Designing a minibinder against a Chloroflexales PRC-barrel protein

The target, a PRC-barrel domain-containing protein from Chloroflexales: MLLSLHATVYCHTTPCGVVSGVFFDRPSLRLTSILVQEQGLLAAERLVPVLAIDSVTDNTITLTITDDEFTECDPFSEPIEMYHLDPEPSTAIQLPLLRRHARVMASNGRIGRVSALHLDADWRIVAILLHRGYWWGSRDISIPIHLVATIDEFLVTLTVRRDEIASLAAKQ

The starting binder, 64 residues long: SKLLEYDKEAFVNYKNYAFARMDELDKEYGGKYNEEVEEIADELTMKPIEKRDAYRDQLRKELQ

A model of the two together, with the target as the first chain:
Amino acid sequence: MLLSLHATVYCHTTPCGVVSGVFFDRPSLRLTSILVQEQGLLAAERLVPVLAIDSVTDNTITLTITDDEFTECDPFSEPIEMYHLDPEPSTAIQLPLLRRHARVMASNGRIGRVSALHLDADWRIVAILLHRGYWWGSRDISIPIHLVATIDEFLVTLTVRRDEIASLAAKQ
Amino acid sequence: SKLLEYDKEAFVNYKNYAFARMDELDKEYGGKYNEEVEEIADELTMKPIEKRDAYRDQLRKELQ
Repeated sequence: MLLSLHATVYCHTTPCGVVSGVFFDRPSLRLTSILVQEQGLLAAERLVPVLAIDSVTDNTITLTITDDEFTECDPFSEPIEMYHLDPEPSTAIQLPLLRRHARVMASNGRIGRVSALHLDADWRIVAILLHRGYWWGSRDISIPIHLVATIDEFLVTLTVRRDEIASLAAKQ
Repeated sequence: SKLLEYDKEAFVNYKNYAFARMDELDKEYGGKYNEEVEEIADELTMKPIEKRDAYRDQLRKELQ
């Protein structure tokens, strides 16, 4: 299934937010929760377990919960340890979180930004969809997960060079 | 501490600004290459304290 990191989220038939990231288990790469940013100015982000997802279509996620139940989901806030002025503690924190717009970095430079995830039936990440924007225009490129070295909140690193990704993209 | 809470709040404000700005530019340019979007995406890879400082500088520029 394709999960857009720009998806509109519905609490039944009522829009309640937009995806702003996904939490995952690092060893298995299974999604555990989605981050949903509420509509409105400086809106909070809430953790929605993947068990609460009823359906995933194009740019839409429908939840099994109501908007009242959604407002009871845990709010997300970055750990305060990330803001230590002491550089050692803040450099040690790597949340098991991937956000929309995350930079995708090939082994020899920037290649684009994350737009979506391709998931299997067990919520495992099997591919990362990449906007070509920096080098090759507007179409998304599917990058198999075995070419991914690391996944962090704002950065995904690949094991391969940009030209290898260009060759992969030409075959899609 | 109180300083860490302030820095956290500044980071959250910067992240929200950055996402909103990138979303706006992506919509305006149809998801095609845009230098400002790429610069913001790179800034978001920085440490939280550097992101906070970038946001403060952007606000200072806009108020001038």

The site combines a positively charged stretch, including target R99, R100, R103, R110 and R113, with hydrophobic residues such as I80, Y83 and F154. The binder lays two helices across it. Nothing here is measured in an assay: both the structures and the effects on binding are a model's predictions. Each variant is made from, and compared with, the best design so far, called the reference.

1. Q: Are F11Y and A41Y together likely to hurt the interaction? A: Yes, the predicted damage is large. In helix 1, binder F11 rests against target Y83 and F154, whereas Y11 hydrogen bonds to target E153. In helix 2, Y41 meets target R113, as the alanine does. The binder shifts and its K8 loses hydrogen bonds to target S77 and E78, perhaps because the added bulk fits poorly.

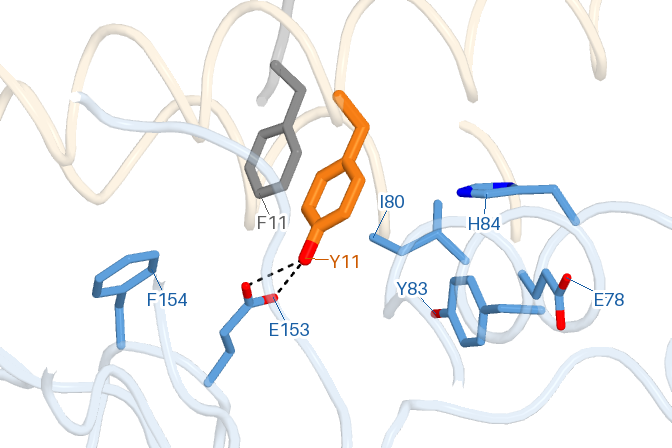
F11Y near target Y83, E153 and F154, with the old side chain gray, the new one orange and target residues blue. Throughout, dashed lines are the polar contacts of just the one model drawn; the text counts only contacts that most of the models share.

2. Q: What do A10S and F11Y do to affinity? A: They are predicted to reduce it. Binder position 10 makes no lasting contact either way. Y11 again gives up target Y83 and F154, now touching E78 and hydrogen bonding to E153. The hydroxyl may draw the ring away from useful aromatic packing, though serine could also weaken the helix.

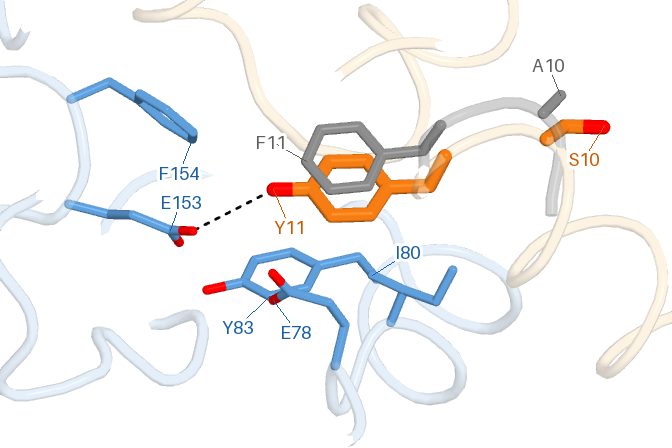
F11Y and A10S, with target E78, Y83, E153 and F154.

3. Q: Would the F19E variant bind less well than the reference? A: Yes, far less well in the model. Binder F19, in helix 1, nestles among target R99, H101 and F154. With glutamate, no reliable bound arrangement emerges. A negative charge might seem attractive beside arginine, but this spot appears to need a broad hydrophobic ring.

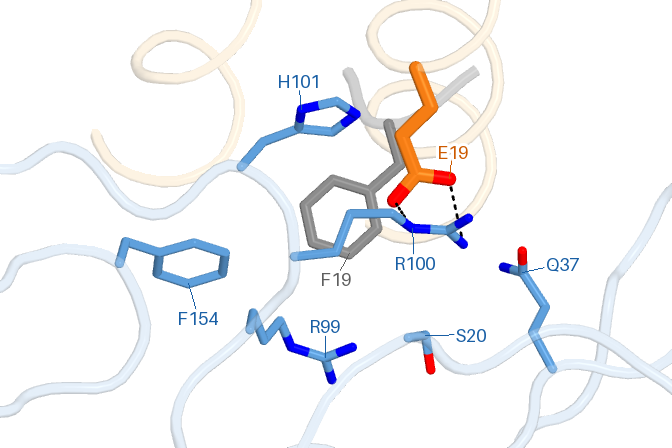
F19E beside target R99, R100, H101 and F154.

4. Q: F11A with M22S would impair recognition of the target. True? A: True, and severely, according to the prediction. In the reference, binder F11 contacts target Y83 and F154, while binder M22 leans on target H101. With both shortened, the binder cannot be placed with confidence. Lost hydrophobic packing is a plausible cause, but the two effects cannot be separated.

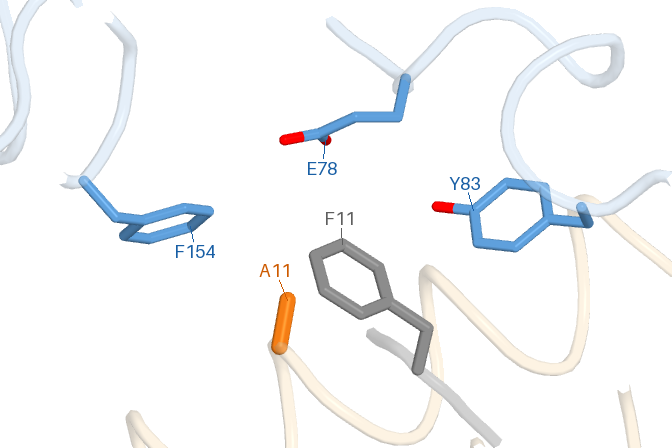
F11A with target E78, Y83 and F154, the variant overlaid on the earlier design's pose.

5. Q: If you tried N16D and Y33I, what would you anticipate? A: A steep decline in predicted binding. Binder N16 only grazes target Q37 and L42, and Y33, in the loop between the binder's helices, just brushes target Y134. Even so, the variant has no dependable binding position. Such faint contacts do not explain the result.

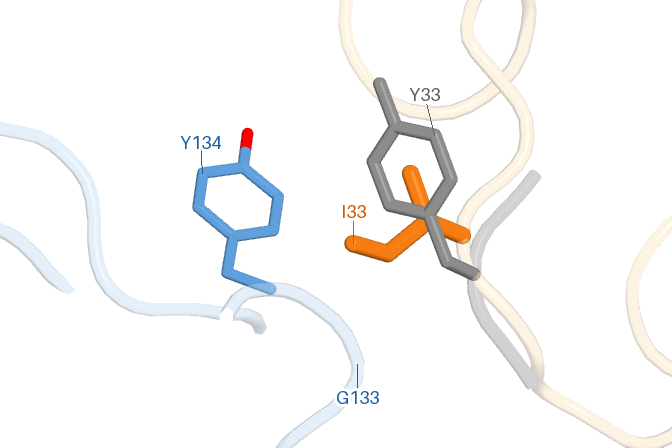
Y33I near target G133 and Y134.

6. Q: Is A41Y alone favourable or unfavourable for binding? A: Strongly unfavourable, as modelled. Binder A41 sits against target R113, and with tyrosine there the docking becomes uncertain. Both variants carrying this substitution fare badly, which suggests there is comfortable room for a methyl group but not for a ring.

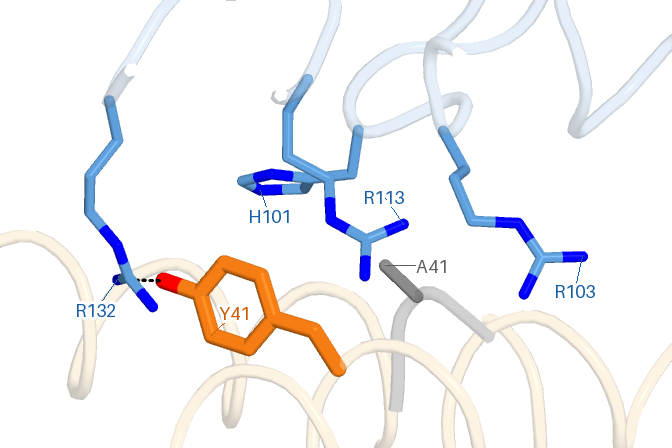
A41Y among target H101, R103, R113 and R132.

7. Q: Is pairing F19V with D26N likely to hurt the interaction? A: Yes, it is predicted to hurt badly. Valine removes the ring that lies on target R99, H101 and F154, and asparagine removes the charge behind binder D26's salt bridge to target R113. No convincing complex results. Either loss could matter, although the outcome fits a need for a ring at position 19.

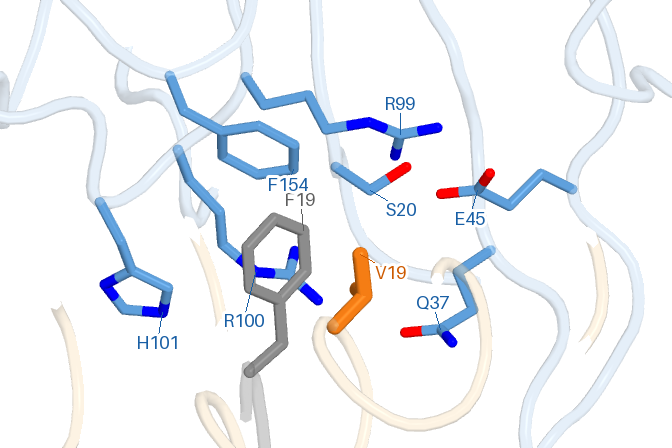
F19V with target R99, H101 and F154.

8. Q: What does N16K do to affinity? A: It leaves predicted affinity about the same. The asparagine's glancing contact with target Q37 and L42 disappears, and lysine finds no regular partner. Nearby, binder K15 gains salt bridges to target E78 and E153, while binder K8 loses its hydrogen bonds. These changes may cancel, and the starting design remains the reference.

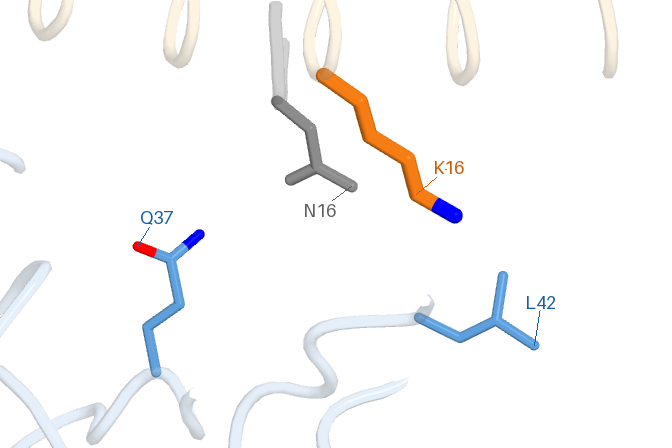
N16K near target Q37 and L42.

9. Q: Would a variant with D26W and V37W bind less well than the reference? A: Yes, it is expected to bind much less well. Both original residues engage target R113, D26 by charge and V37 by packing. With two tryptophans, the binder's placement is unreliable. The pair removes an acid and probably crowds the arginine.

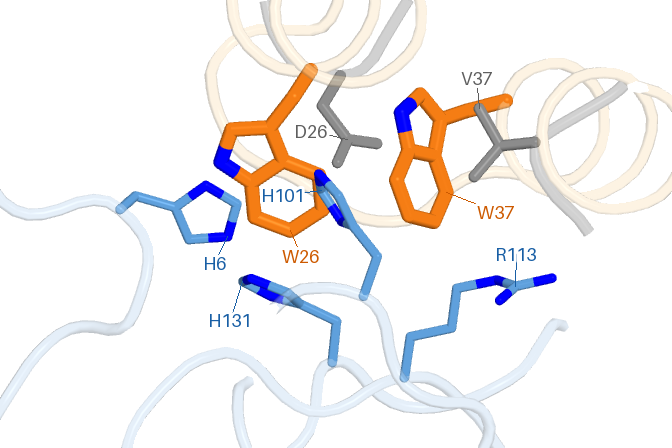
D26W and V37W with target H101, R113 and H131.

10. Q: P48L would impair recognition. True? A: Not true; predicted recognition improves. In helix 2, binder P48 touches target M82 and Y83, whereas L48 reaches target F154. The binder repositions: its L4, K8 and F11 leave target Y83, and its Y33 settles against target R132 and G137, with a backbone hydrogen bond to S138. Leucine may help through both hydrophobic contact and a more regular helix. This variant becomes the reference.

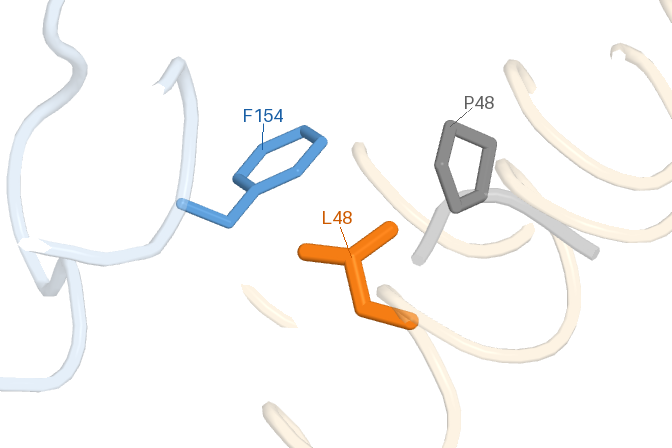
P48L beside target F154, with the old binder overlaid on the new pose.

11. Q: What outcome would you anticipate from R56K? A: Essentially no change in modelled binding. Binder R56, in helix 2, touches target I93, hydrogen bonds to its backbone and forms a salt bridge with target E153. Lysine keeps the I93 contacts and trades the bridge for packing against target Y83, so the bridge looks dispensable. The substitution is not kept.

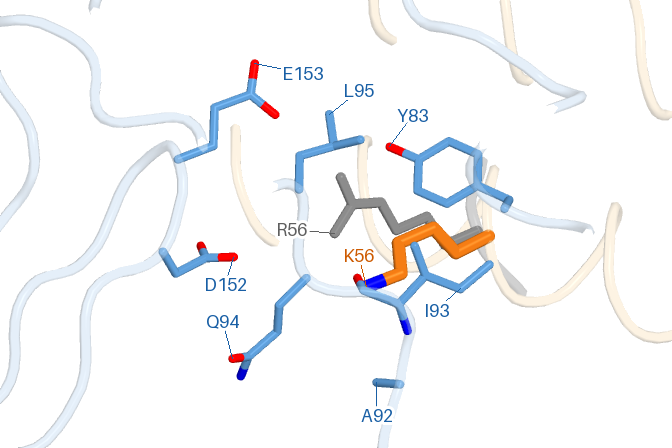
R56K with target Y83, I93 and E153.

12. Q: Are Y33F and R56Y together favourable or unfavourable? A: Favourable, by prediction. Binder F33 retains the tyrosine's contacts with target R132, G133, Y134, G137 and S138. Binder Y56 gives up arginine's polar bonds and lies against target P79 and I93, nonpolar partners that should suit a ring. Elsewhere, binder K15 switches its salt bridge from target E45 to E78, and binder T45 gains a hydrogen bond to target R103. Neither substitution can claim sole credit, and both enter the reference.

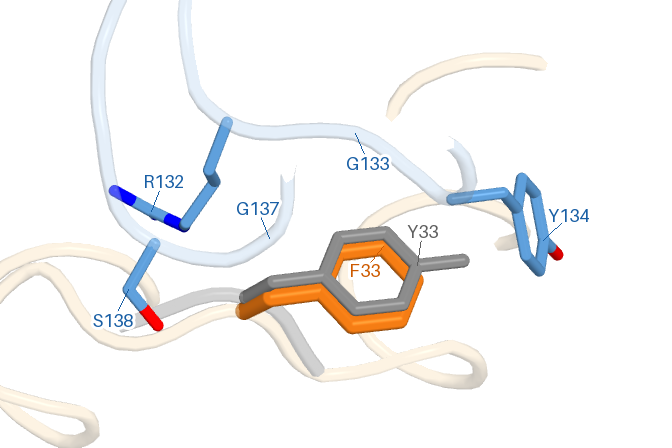
Y33F against target R132, G133, Y134, G137 and S138.

13. Q: Is K8H likely to hurt the interaction? A: No, the computed interaction stays about the same. In helix 1, histidine preserves lysine's packing against target E78 and I80 and its hydrogen bond to the E78 backbone. The bond to target S77 goes, apparently at little cost or offset by gains elsewhere. The reference keeps K8.

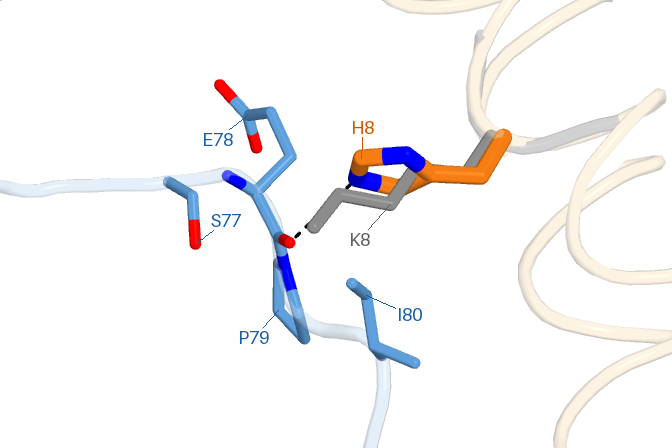
K8H beside target S77, E78, P79 and I80.

14. Q: What do F11W and D23G do to affinity? A: They sharply reduce it in the model. Binder W11 keeps F11's current partners, target E78 and F154, and adds a hydrogen bond to E78, but binder K8 loses its hold on that residue. Glycine forfeits D23's salt bridge to target R100 and hydrogen bond to H101, and may loosen helix 1. Either substitution could contribute.

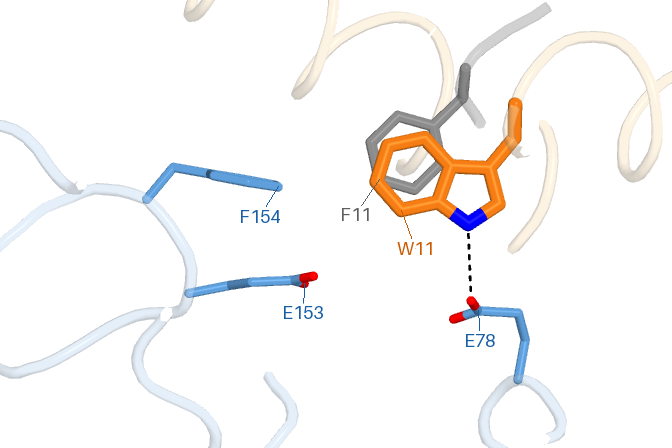
F11W with target E78, E153 and F154.

15. Q: Would a variant with D42E and Y56N bind less well than the reference? A: Yes, its predicted binding is weaker. In helix 2, binder E42 maintains the salt bridges to target R103 and R110, though nearby binder T45 loses its hydrogen bond to R103. N56 leaves target I93 and scarcely reaches P79. The missing ring is a likely cause, but it is not tested alone.

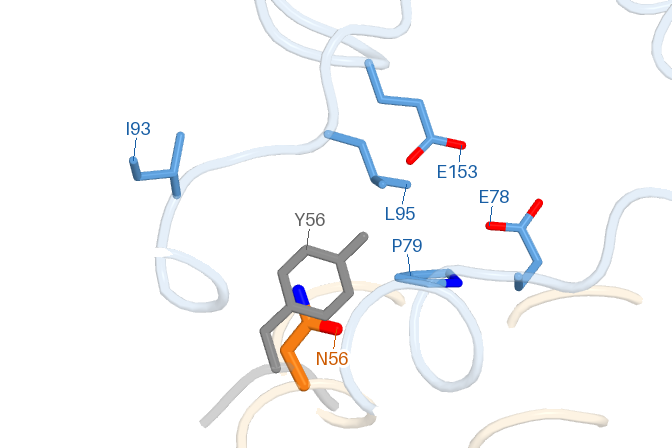
Y56N near target P79 and I93.

16. Q: F33Y with E39K would impair recognition. True? A: Not true; modelled recognition holds steady. Binder Y33 makes the same contacts with the target loop as F33, and position 39 has no consistent partner with either charge. This hints that the gain in variant 12 owes more to R56Y. Neither new substitution is kept.

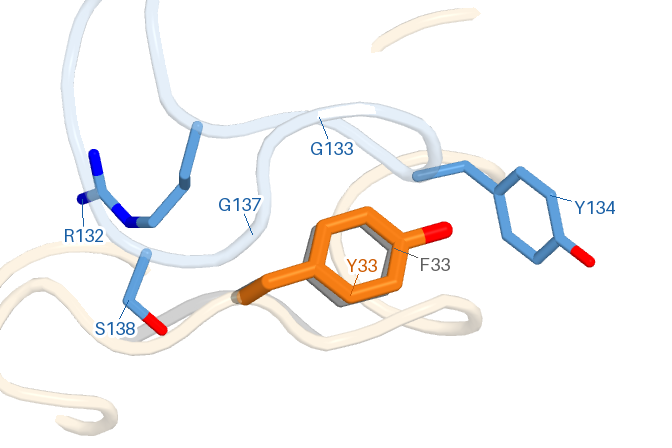
F33Y against target R132, G133, Y134, G137 and S138.

The best design carries Y33F, P48L and R56Y, and is predicted to be far better than the start: SKLLEYDKEAFVNYKNYAFARMDELDKEYGGKFNEEVEEIADELTMKLIEKRDAYYDQLRKELQ

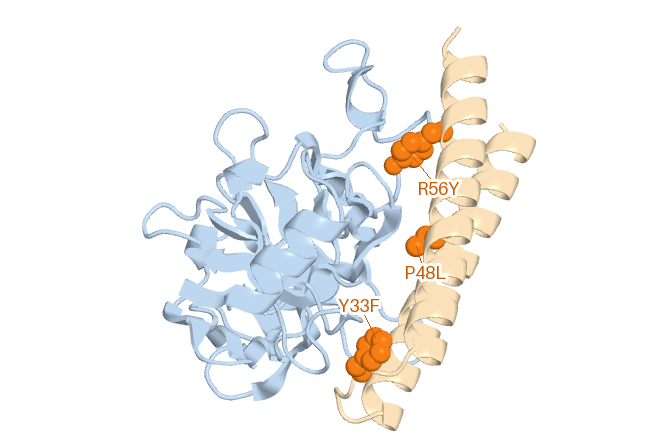
The final complex, with the target pale blue, the binder pale orange and side chains that differ from the start as orange spheres.

So what does this target want? The predictions favour hydrophobic side chains around target F154, supplied by binder F11, F19, L48 and I49, with single substitutions supporting F19 and L48 most directly. They also appear to favour aromatic rings at binder position 56, against target P79 and I93, and at position 33, where phenylalanine and tyrosine seem to serve equally well.

Opposite the target's arginines, the favoured design keeps acids: binder D23 for target R100, D26 and E38 for target R113 and R132, and D42 for target R103 and R110. Binder positions 8, 16 and 39 look more forgiving. The predictions argue against bulk at position 41, proline at 48 and loss of the ring at 19. On the less direct evidence of paired substitutions, they also discourage replacing F11, removing the acids at 23 and 26, or shrinking the rings at 33 and 56.